Designing a minibinder against a Pisolithus fascin domain-containing protein

A strand edge asks for backbone hydrogen bonds, exposed aromatic rings ask to be covered, and glycine-rich loops offer little side chain to grip. This site on a fascin domain-containing protein from Pisolithus presents all three, with charged residues to one side. Every structure and outcome described here is a computed prediction, untested in the laboratory.

Target sequence: MTTKERVNVSGTIALKSQDGRYMKVFNEDGLRFHDDTLDDDAKFTVTKLKNGNISLKGPNGKIVNMYYVSDVKCAGPHGGVEFGVIQSGGNWIKLTISGYQGMGSRCKFLSSVPGHEAYHGSLAVKENEDHSCYFSVEKLD

Starting binder, 72 residues: NKIKELVEALKRAVAVEIVEDDGEKFIALYESEDGSTTASSSLVYVGTMPLKDYEKIKKEYGLENKKVKILN

The two are predicted to dock like this:
């Protein structure tokens, strides 16, 4: 019998795309889903926010933020994305970009796809979710 | 269309915060949580860019007179 599963997004985690790659900090402030090796560059610290959203702190000590309004890097402290966490079944989650959640406007989703090349190692955000917006979470602590 | 999306975000922005990182100034953009074009409710962070790019784009797209609250 399969019960409804709720992915625990707290403490220290790693995010993994459906094709098995980990989100990692690279090149100091960049983000990419690089490979299937779990190492220190893939270890993110979750901060739970008052409204139930989360922020993510990278192994570089910086906060995951939004560059220009379209791309995600790990380059805080100037700003910080307040991710909404959507349970998506089968141990999958989606991460929504704060500000579009619950307002009836369009919703943006973090994607494992690289962002614009001019930003030198970012992740895209998508208005229409697809397979690249689904993540599993590995609890590391 | 990255520049179109950025311009629309600047039109929606109701507040900004100026921050410094490694000697470079950046702007953090905020919208109203309820979608208002005036700062009347909780603010939602939507992006960050270098301050000089923010000023350049506002001038280029005629937004320098738009009222925006400056946070400390």
């Amino acid at each position: 019998m399969t019960t409804k599963e709720r992915v625990n997004v707290s403490g220290t985690i790693a995010l993994k795309s459906q094709d098995g790659r980990y989100m990692k900090v690279f090149n100091e402030d960049g983000l990419r889903f690089h490979d299937d090796t779990l190492d220190d560059d893939a270890k993110f610290t979750v901060t739970k926010l008052k409204n139930g959203n989360i922020s993510l702190k990278g192994p570089n000590g910086k906060i995951v933020n939004m560059y220009y309004v379209s791309d995600v890097k790990c380059a805080g402290p100037h700003g910080g994305v307040e991710f909404g966490v959507i349970q998506s079944g089968g141990n999958w989650i989606k991460l929504t970009i704060s500000g579009y959640q619950g307002m009836g406007s369009r919703c943006k989703f973090l994607s494992s796809v690289p962002g614009h090349e001019a930003y030198h190692g970012s992740l895209a955000v998508k208005e229409n979710e697809d397979h690249s917006c689904y993540f599993s979470v590995e609890k590391l602590d | 269309n990255k520049i179109k999306e950025l311009v629309e975000a600047l039109k929606r922005a109701v507040a900004v915060e100026i921050v410094e990182d490694d000697g470079e100034k950046f702007i953090a953009l905020y919208e109203s949580e309820d979608g208002s074009t005036t700062a009347s409710s909780s603010l939602v962070y939507v992006g960050t860019m270098p301050l000089k790019d923010y000023e350049k784009i506002k001038k280029e797209y005629g937004l320098e007179n738009k009222k925006v609250k400056i946070l400390n």

In the starting design, the binder's third strand pairs with the target through backbone hydrogen bonds from T48 to target M66 and Y68. Its first helix lies over target Y68 and V69 and forms salt bridges to target D71 and K108. Each variant is made from the best design so far, the incumbent, and compared with it. All mutations are in the binder.

A28D puts a carboxylate on the second strand, where alanine has no lasting contact with the target. The modelled interaction gets stronger, and this variant becomes the incumbent. D28 only grazes target H78 and G79, while binder Y45 gains a hydrogen bond to the backbone of that glycine. The benefit may come from a better seating against this loop.

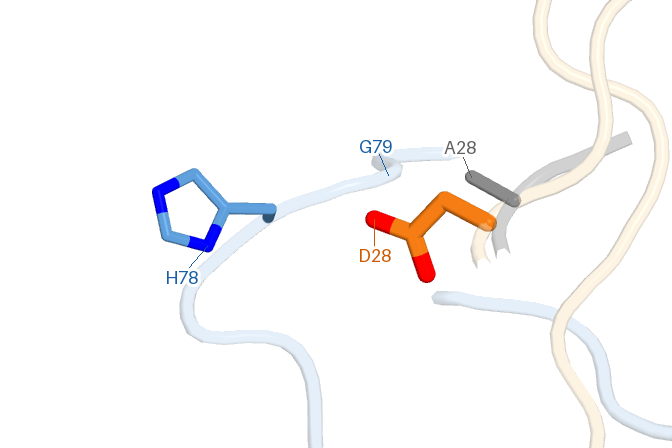
A28D beside target H78 and G79, with the old side chain in gray, the new one in orange and target residues in blue. The close-ups each come from a single predicted structure, whose polar contacts are dashed; the discussion ignores those that don't recur across predictions.

K2R+E31L+T48F alters the first helix and two strands. Beforehand, K2 pairs with target D71 and touches H116 and Y119, E31 brushes target Y100 and Q101, and T48 rests on target Y67. The variant is a better predicted binder, and all three mutations are carried forward. R2 adds a salt bridge to target E117, and L31 meets target M103. F48 keeps the strand pairing and lies against target N65, M66, Y67, A75 and H78. Burying this ring is a plausible source of the gain, though the variant does not separate the three effects.

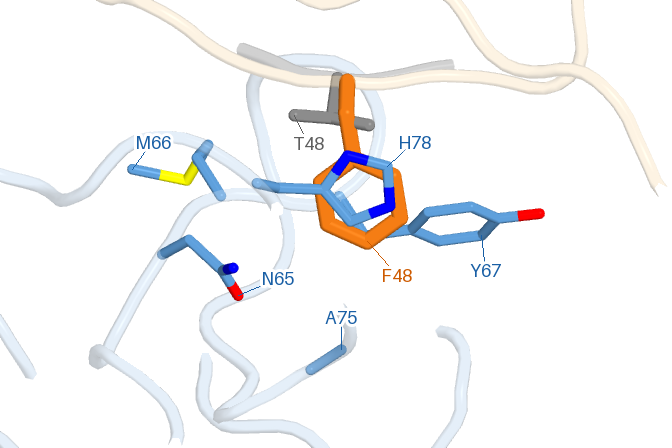
T48F with target N65, M66, Y67, A75 and H78.

R2M+E5D+S32A changes R2, which bridges to target D71 and E117, along with E5, which bridges to target K108, and S32, which has no regular partner. By the model, the result is much less likely to bind. M2 touches target H116 and Y119 without salt bridges, D5 keeps its bridge, and A32 skims target G102. Binder F26 and F48 also lose target H78. Removing the positive charge may contribute, but its share is unknown.

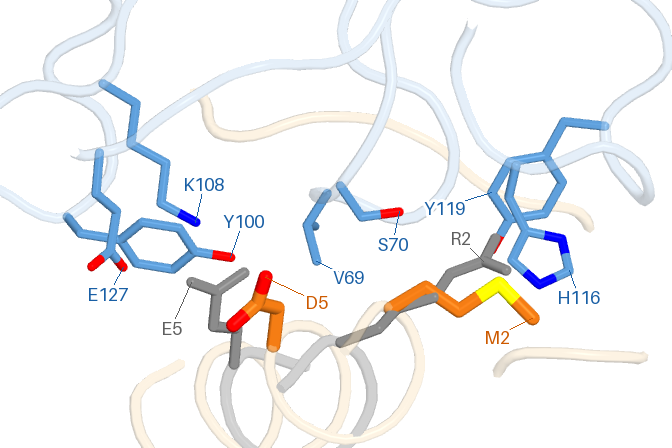
R2M and E5D with nearby target residues, including K108, H116, Y119 and E127.

R2K restores lysine where arginine reaches both target D71 and E117. Predicted binding is about unchanged, and the incumbent keeps R2. K2 holds the bridge to target D71 and lies against S70 and H116. The second salt bridge therefore seems dispensable, which suggests that the earlier gain owes more to E31L, T48F or both.

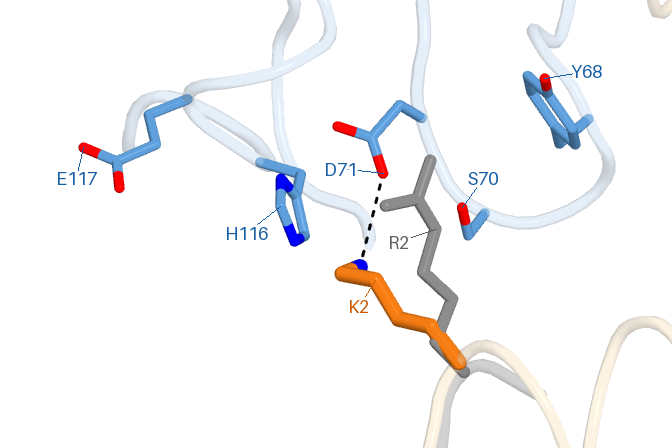
R2K with target Y68, S70, D71, H116 and E117.

D28G+S32T edits the second strand. In the incumbent, D28 hydrogen bonds to target H78 and the backbone of G79, while S32 makes no consistent contact. The pair underperforms in silico. G28 scarcely reaches target H78, binder F26 loses that residue, and T32 finds no partner. The missing hydrogen bonds are a likely cost, although the threonine may matter too.

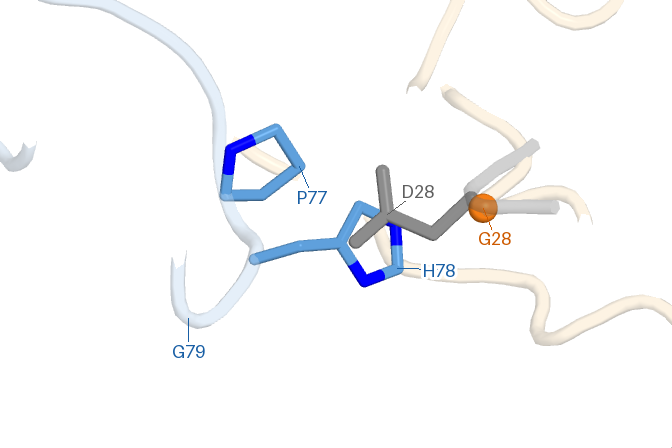
D28G with target P77, H78 and G79.

D28V+F48I+D53E replaces the aspartate bonded to target H78 and G79, the ring lying between target Y67 and H78, and the second-helix aspartate bonded to target Y68. This is a far poorer predicted binder, with no reliable placement on the target. Valine cannot make side-chain hydrogen bonds and isoleucine lacks a flat aromatic face, so several losses may be adding up.

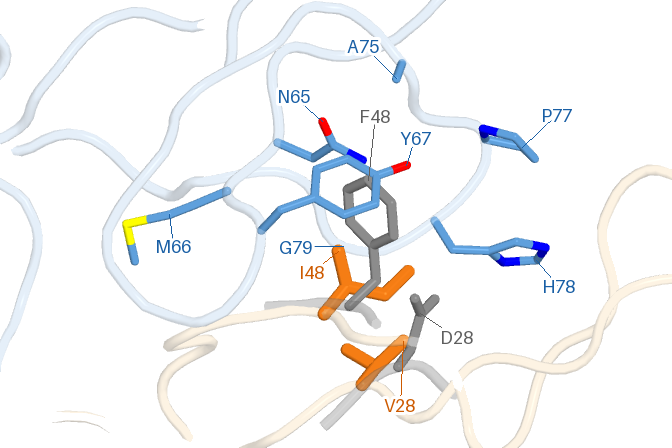
F48I and D28V with target residues including M66, Y67, H78 and G79.

L6V shortens a first-helix side chain that covers target Y68 and V69. The mutation is predicted to weaken binding. V6 still touches target Y68 but no longer V69, and across the interface binder D28 and Y45 lose contacts with target G79. Leucine's extra reach probably lets it span both residues and steady the binder.

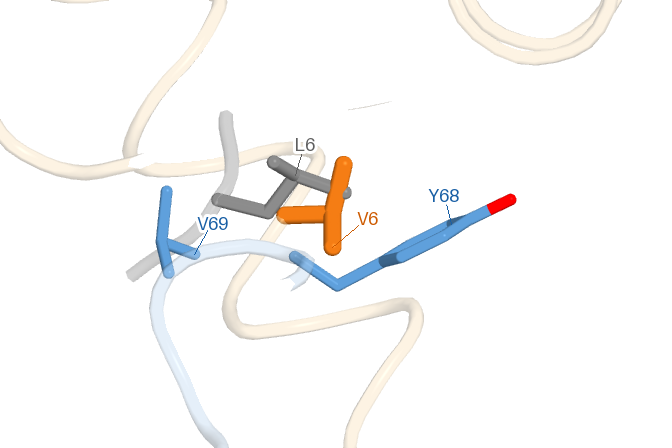
L6V with target Y68 and V69.

S32Q+M49Y enlarges S32, which has no stable target contact, and M49, which leans on target Y68 from the third strand. The variant underperforms badly in silico, and the model finds no dependable bound arrangement. A tyrosine might crowd the paired strands, but there are no trustworthy contacts to assign the loss to either mutation.

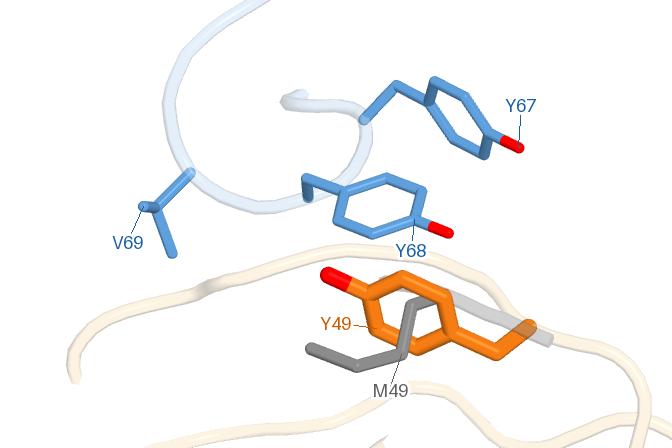
M49Y with target Y67, Y68 and V69, the variant laid onto the earlier design's pose.

D28A+E33R+G47N removes the carboxylate bonded to target H78 and G79, reverses the charge of a loop residue without a regular partner, and adds a side chain where glycine grazes target M66 and Y68. Binding becomes far less likely, by the model, and the complex is poorly defined. Beyond undoing the helpful A28D, the variant may put bulk where the strands need to approach closely.

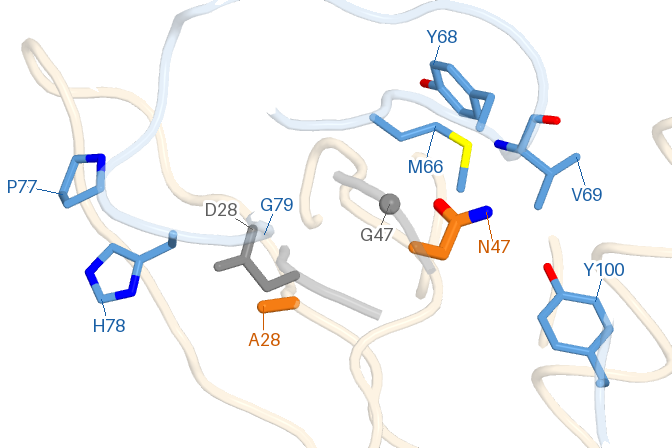
G47N and D28A with target residues including M66, Y68, H78 and G79.

R2H+L31F+Y45D acts on three separate patches: R2 pairs with target D71 and E117, L31 touches target M103, and Y45 lies on target N65, G79 and G80. The modelled interaction gets much weaker, leaving no credible pose. A mostly neutral histidine is a poor salt-bridge partner, and aspartate offers none of tyrosine's flat surface. Either could be responsible, as could the larger residue at 31.

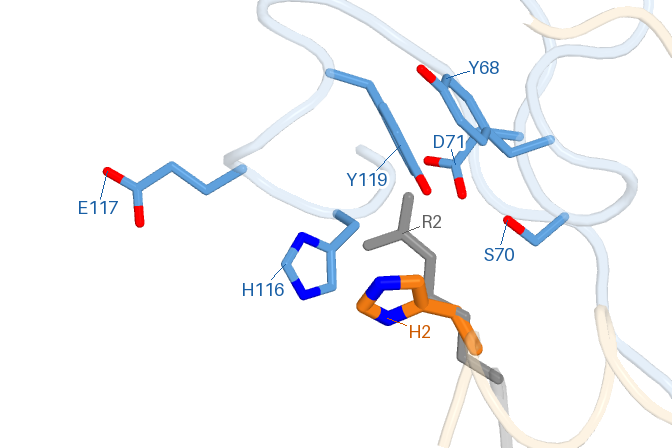
R2H with target residues including D71, H116 and E117.

Y45T alone swaps the ring that covers target N65, G79 and G80 for a small branched side chain. It is predicted to weaken binding greatly. T45 reaches only target G80, while binder V19, F26 and D28 lose contacts with target P77 or H78. Glycines leave their backbone exposed, and a broad ring probably suits that surface and helps hold the neighbouring contacts in place.

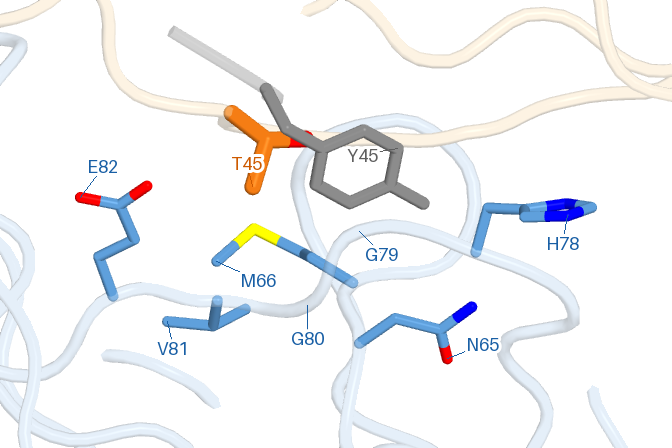
Y45T with target residues including N65, H78, G79 and G80.

R12I+D28S+F48L changes the first-helix residue resting on target M103, together with the aspartate and phenylalanine that both touch target H78. The outcome is a much poorer predicted binder whose position on the target is uncertain. Serine has less reach than aspartate and leucine less surface than phenylalanine, which may loosen the hold on that histidine, though no single cause is isolated.

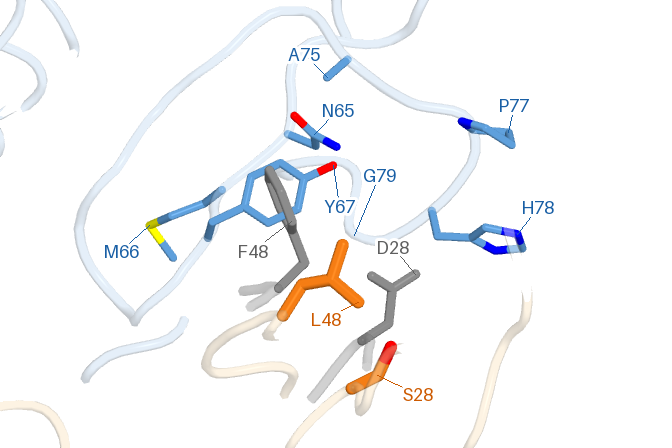
F48L and D28S with target residues including Y67, A75, H78 and G79.

G35N adds a side chain to a binder loop that just skims target G102. The variant is less likely to bind, by the model. N35 makes the same faint contact, so the local picture does not explain the loss. Farther away, binder D21 and D22 gain salt bridges to target K62, while binder D28 loses its hydrogen bonds. The loop may need glycine's backbone freedom to keep the binder seated.

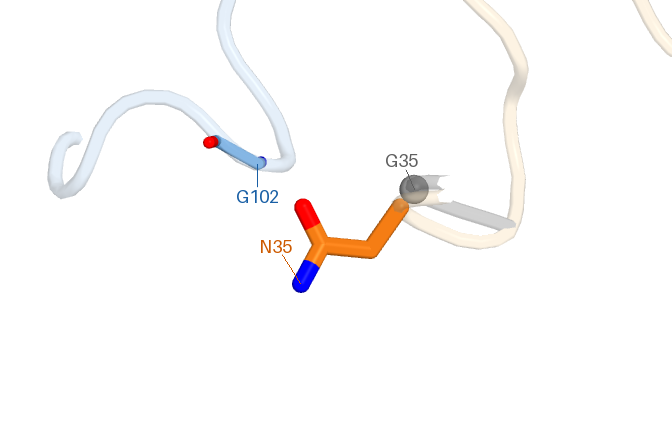
G35N with target G102, the old binder laid onto the new pose.

L6M+F48R+D53T replaces L6, which covers target Y68 and V69, F48, which spans the patch around target Y67 and A75, and D53, which hydrogen bonds to target Y68. Predicted binding falls sharply, and no convincing complex forms. Placing a charge in the phenylalanine's largely uncharged surroundings is probably costly, but the other two mutations could contribute.

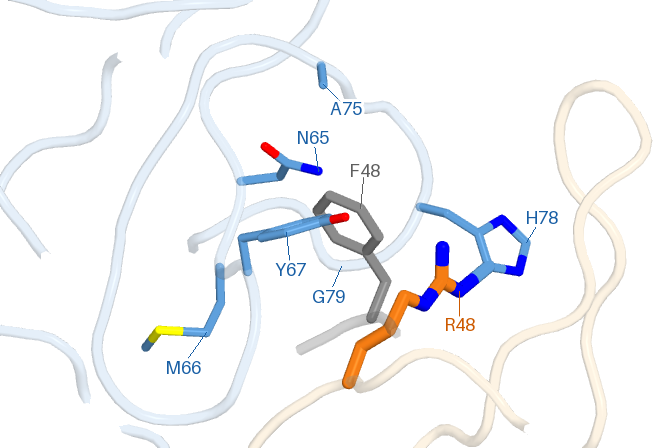
F48R with target N65, M66, Y67, A75, H78 and G79.

R12F+M49V exchanges the arginine against target M103 and the methionine against target Y68. The variant outperforms the incumbent in silico and takes its place, carrying both mutations forward. The partners stay the same, with F12 on target M103 and V49 on target Y68, so the contacts alone do not explain the gain. An aromatic ring is a good match for methionine, and valine favors strand geometry; either or both may help.

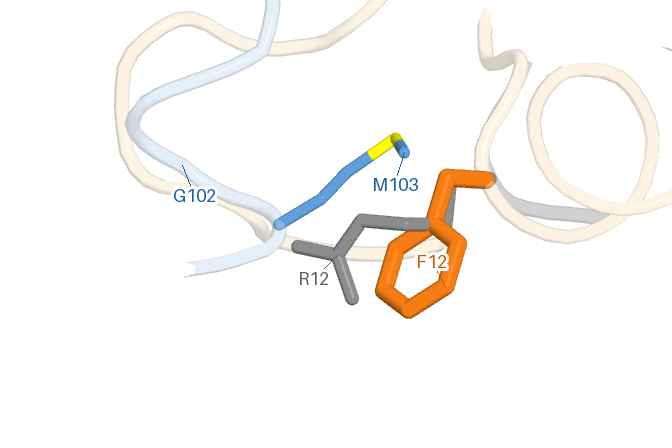
R12F with target G102 and M103.

S32A removes a hydroxyl from a second-strand residue with no persistent target contact. The modelled interaction gets weaker. A32 has no partner either, yet binder V19 and F26 lose target H78, and binder D28 loses its bond to target G79. Salt bridges from binder D21 and D22 to target K62 appear without making up the difference. The effect looks indirect, perhaps because serine supports the local shape of the binder.

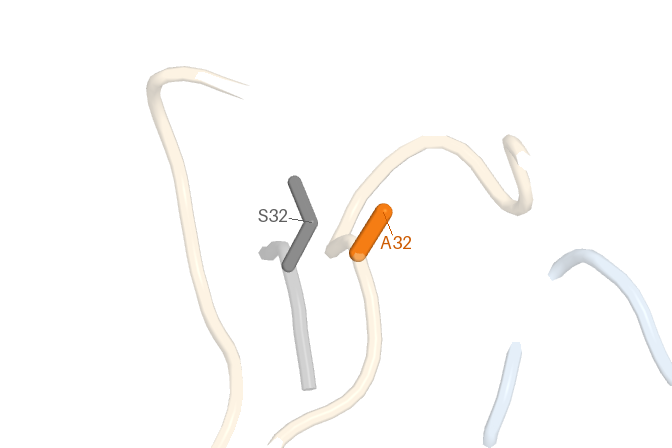
S32A, with no target residue near enough to be drawn.

E20K+D28N+L29A turns the carboxylate bonded to target H78 and G79 into an amide, and alters two marginal contacts, E20 near target P77 and L29 near target V69. The model rates this variant far less likely to bind and cannot place it with confidence. The charge of D28 may matter, but trimming L29 could also disturb the binder's own packing, and the charge reversal is untested alone.

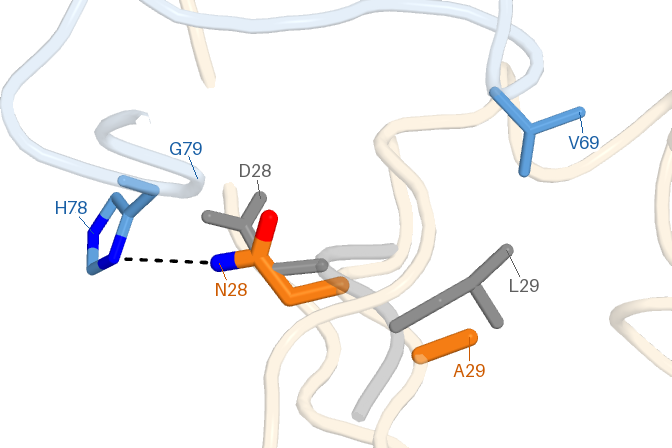
D28N and L29A with target V69, H78 and G79.

V19M+D28H+P50V involves V19, which sits on target P77 and H78, D28, which bonds to the same loop, and P50, which lies against target Y67 and Y68. It underperforms by a wide margin in silico, with no well-defined binding mode. Two larger side chains may crowd the target loop, and losing proline may reshape the end of the binder's third strand.

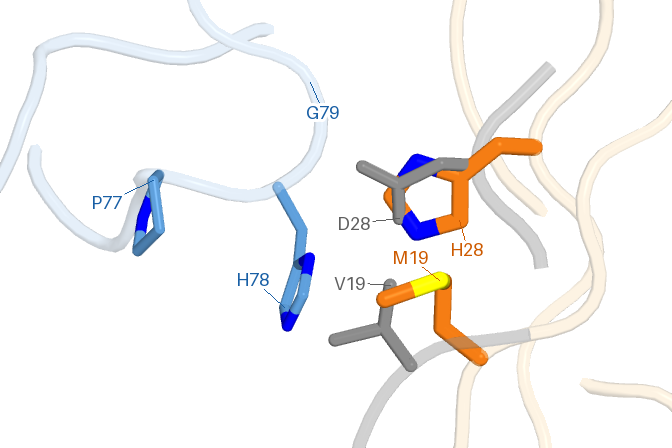
D28H and V19M with target P77, H78 and G79.

K25L+T38D+L51K redistributes charge over the second strand, a loop and the second helix, at positions that do not steadily engage the target. The variant is about as likely to bind as the incumbent, by the model, and is not adopted. The new side chains also stay out of the interface, which probably accounts for the tolerance.

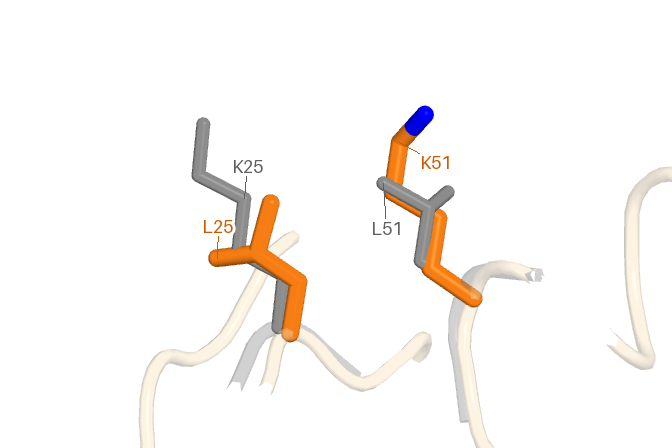
K25L and L51K, with no target residue near enough to be drawn.

The best design overall carries K2R+R12F+A28D+E31L+T48F+M49V. It is a far better predicted binder than the starting design, and its interface is modelled with confidence.

Final sequence: NRIKELVEALKFAVAVEIVEDDGEKFIDLYLSEDGSTTASSSLVYVGFVPLKDYEKIKKEYGLENKKVKILN

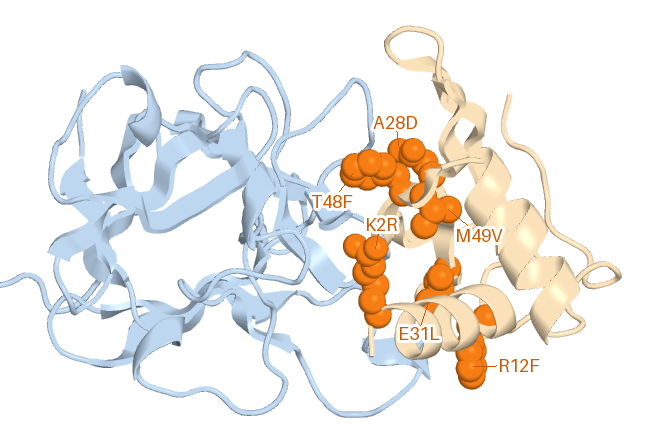
The whole final complex, with the target in pale blue, the binder in pale orange and the side chains that differ from the start as orange spheres.

The predictions favor a binder that pairs a strand with target M66 and Y68 and grips the loop from target P77 to G80. Single mutations give the clearest support to three binder residues: tyrosine at 45 to cover the loop's glycines, aspartate at 28 to hydrogen bond to target H78 and G79, and leucine at 6 to span target Y68 and V69. Phenylalanine at 48, nonpolar residues at 12 and 31 against target M103, and valine at 49 are also favored, though each was introduced alongside other mutations. At binder position 2, lysine and arginine serve about equally opposite target D71. Binder P50 and D53 complete the cover of target Y68, but neither was tested alone.

The predictions argue against shrinking binder L6 or Y45, and every combination that replaces D28 or F48 fares worse. Binder S32 and G35 are best kept despite having little contact, whereas 25, 38 and 51 tolerate the changes tried. New salt bridges to target K62 appear only in poorer predicted binders that have lost contacts around target H78, so the model favors preserving the fit on that loop over gaining those charge pairs.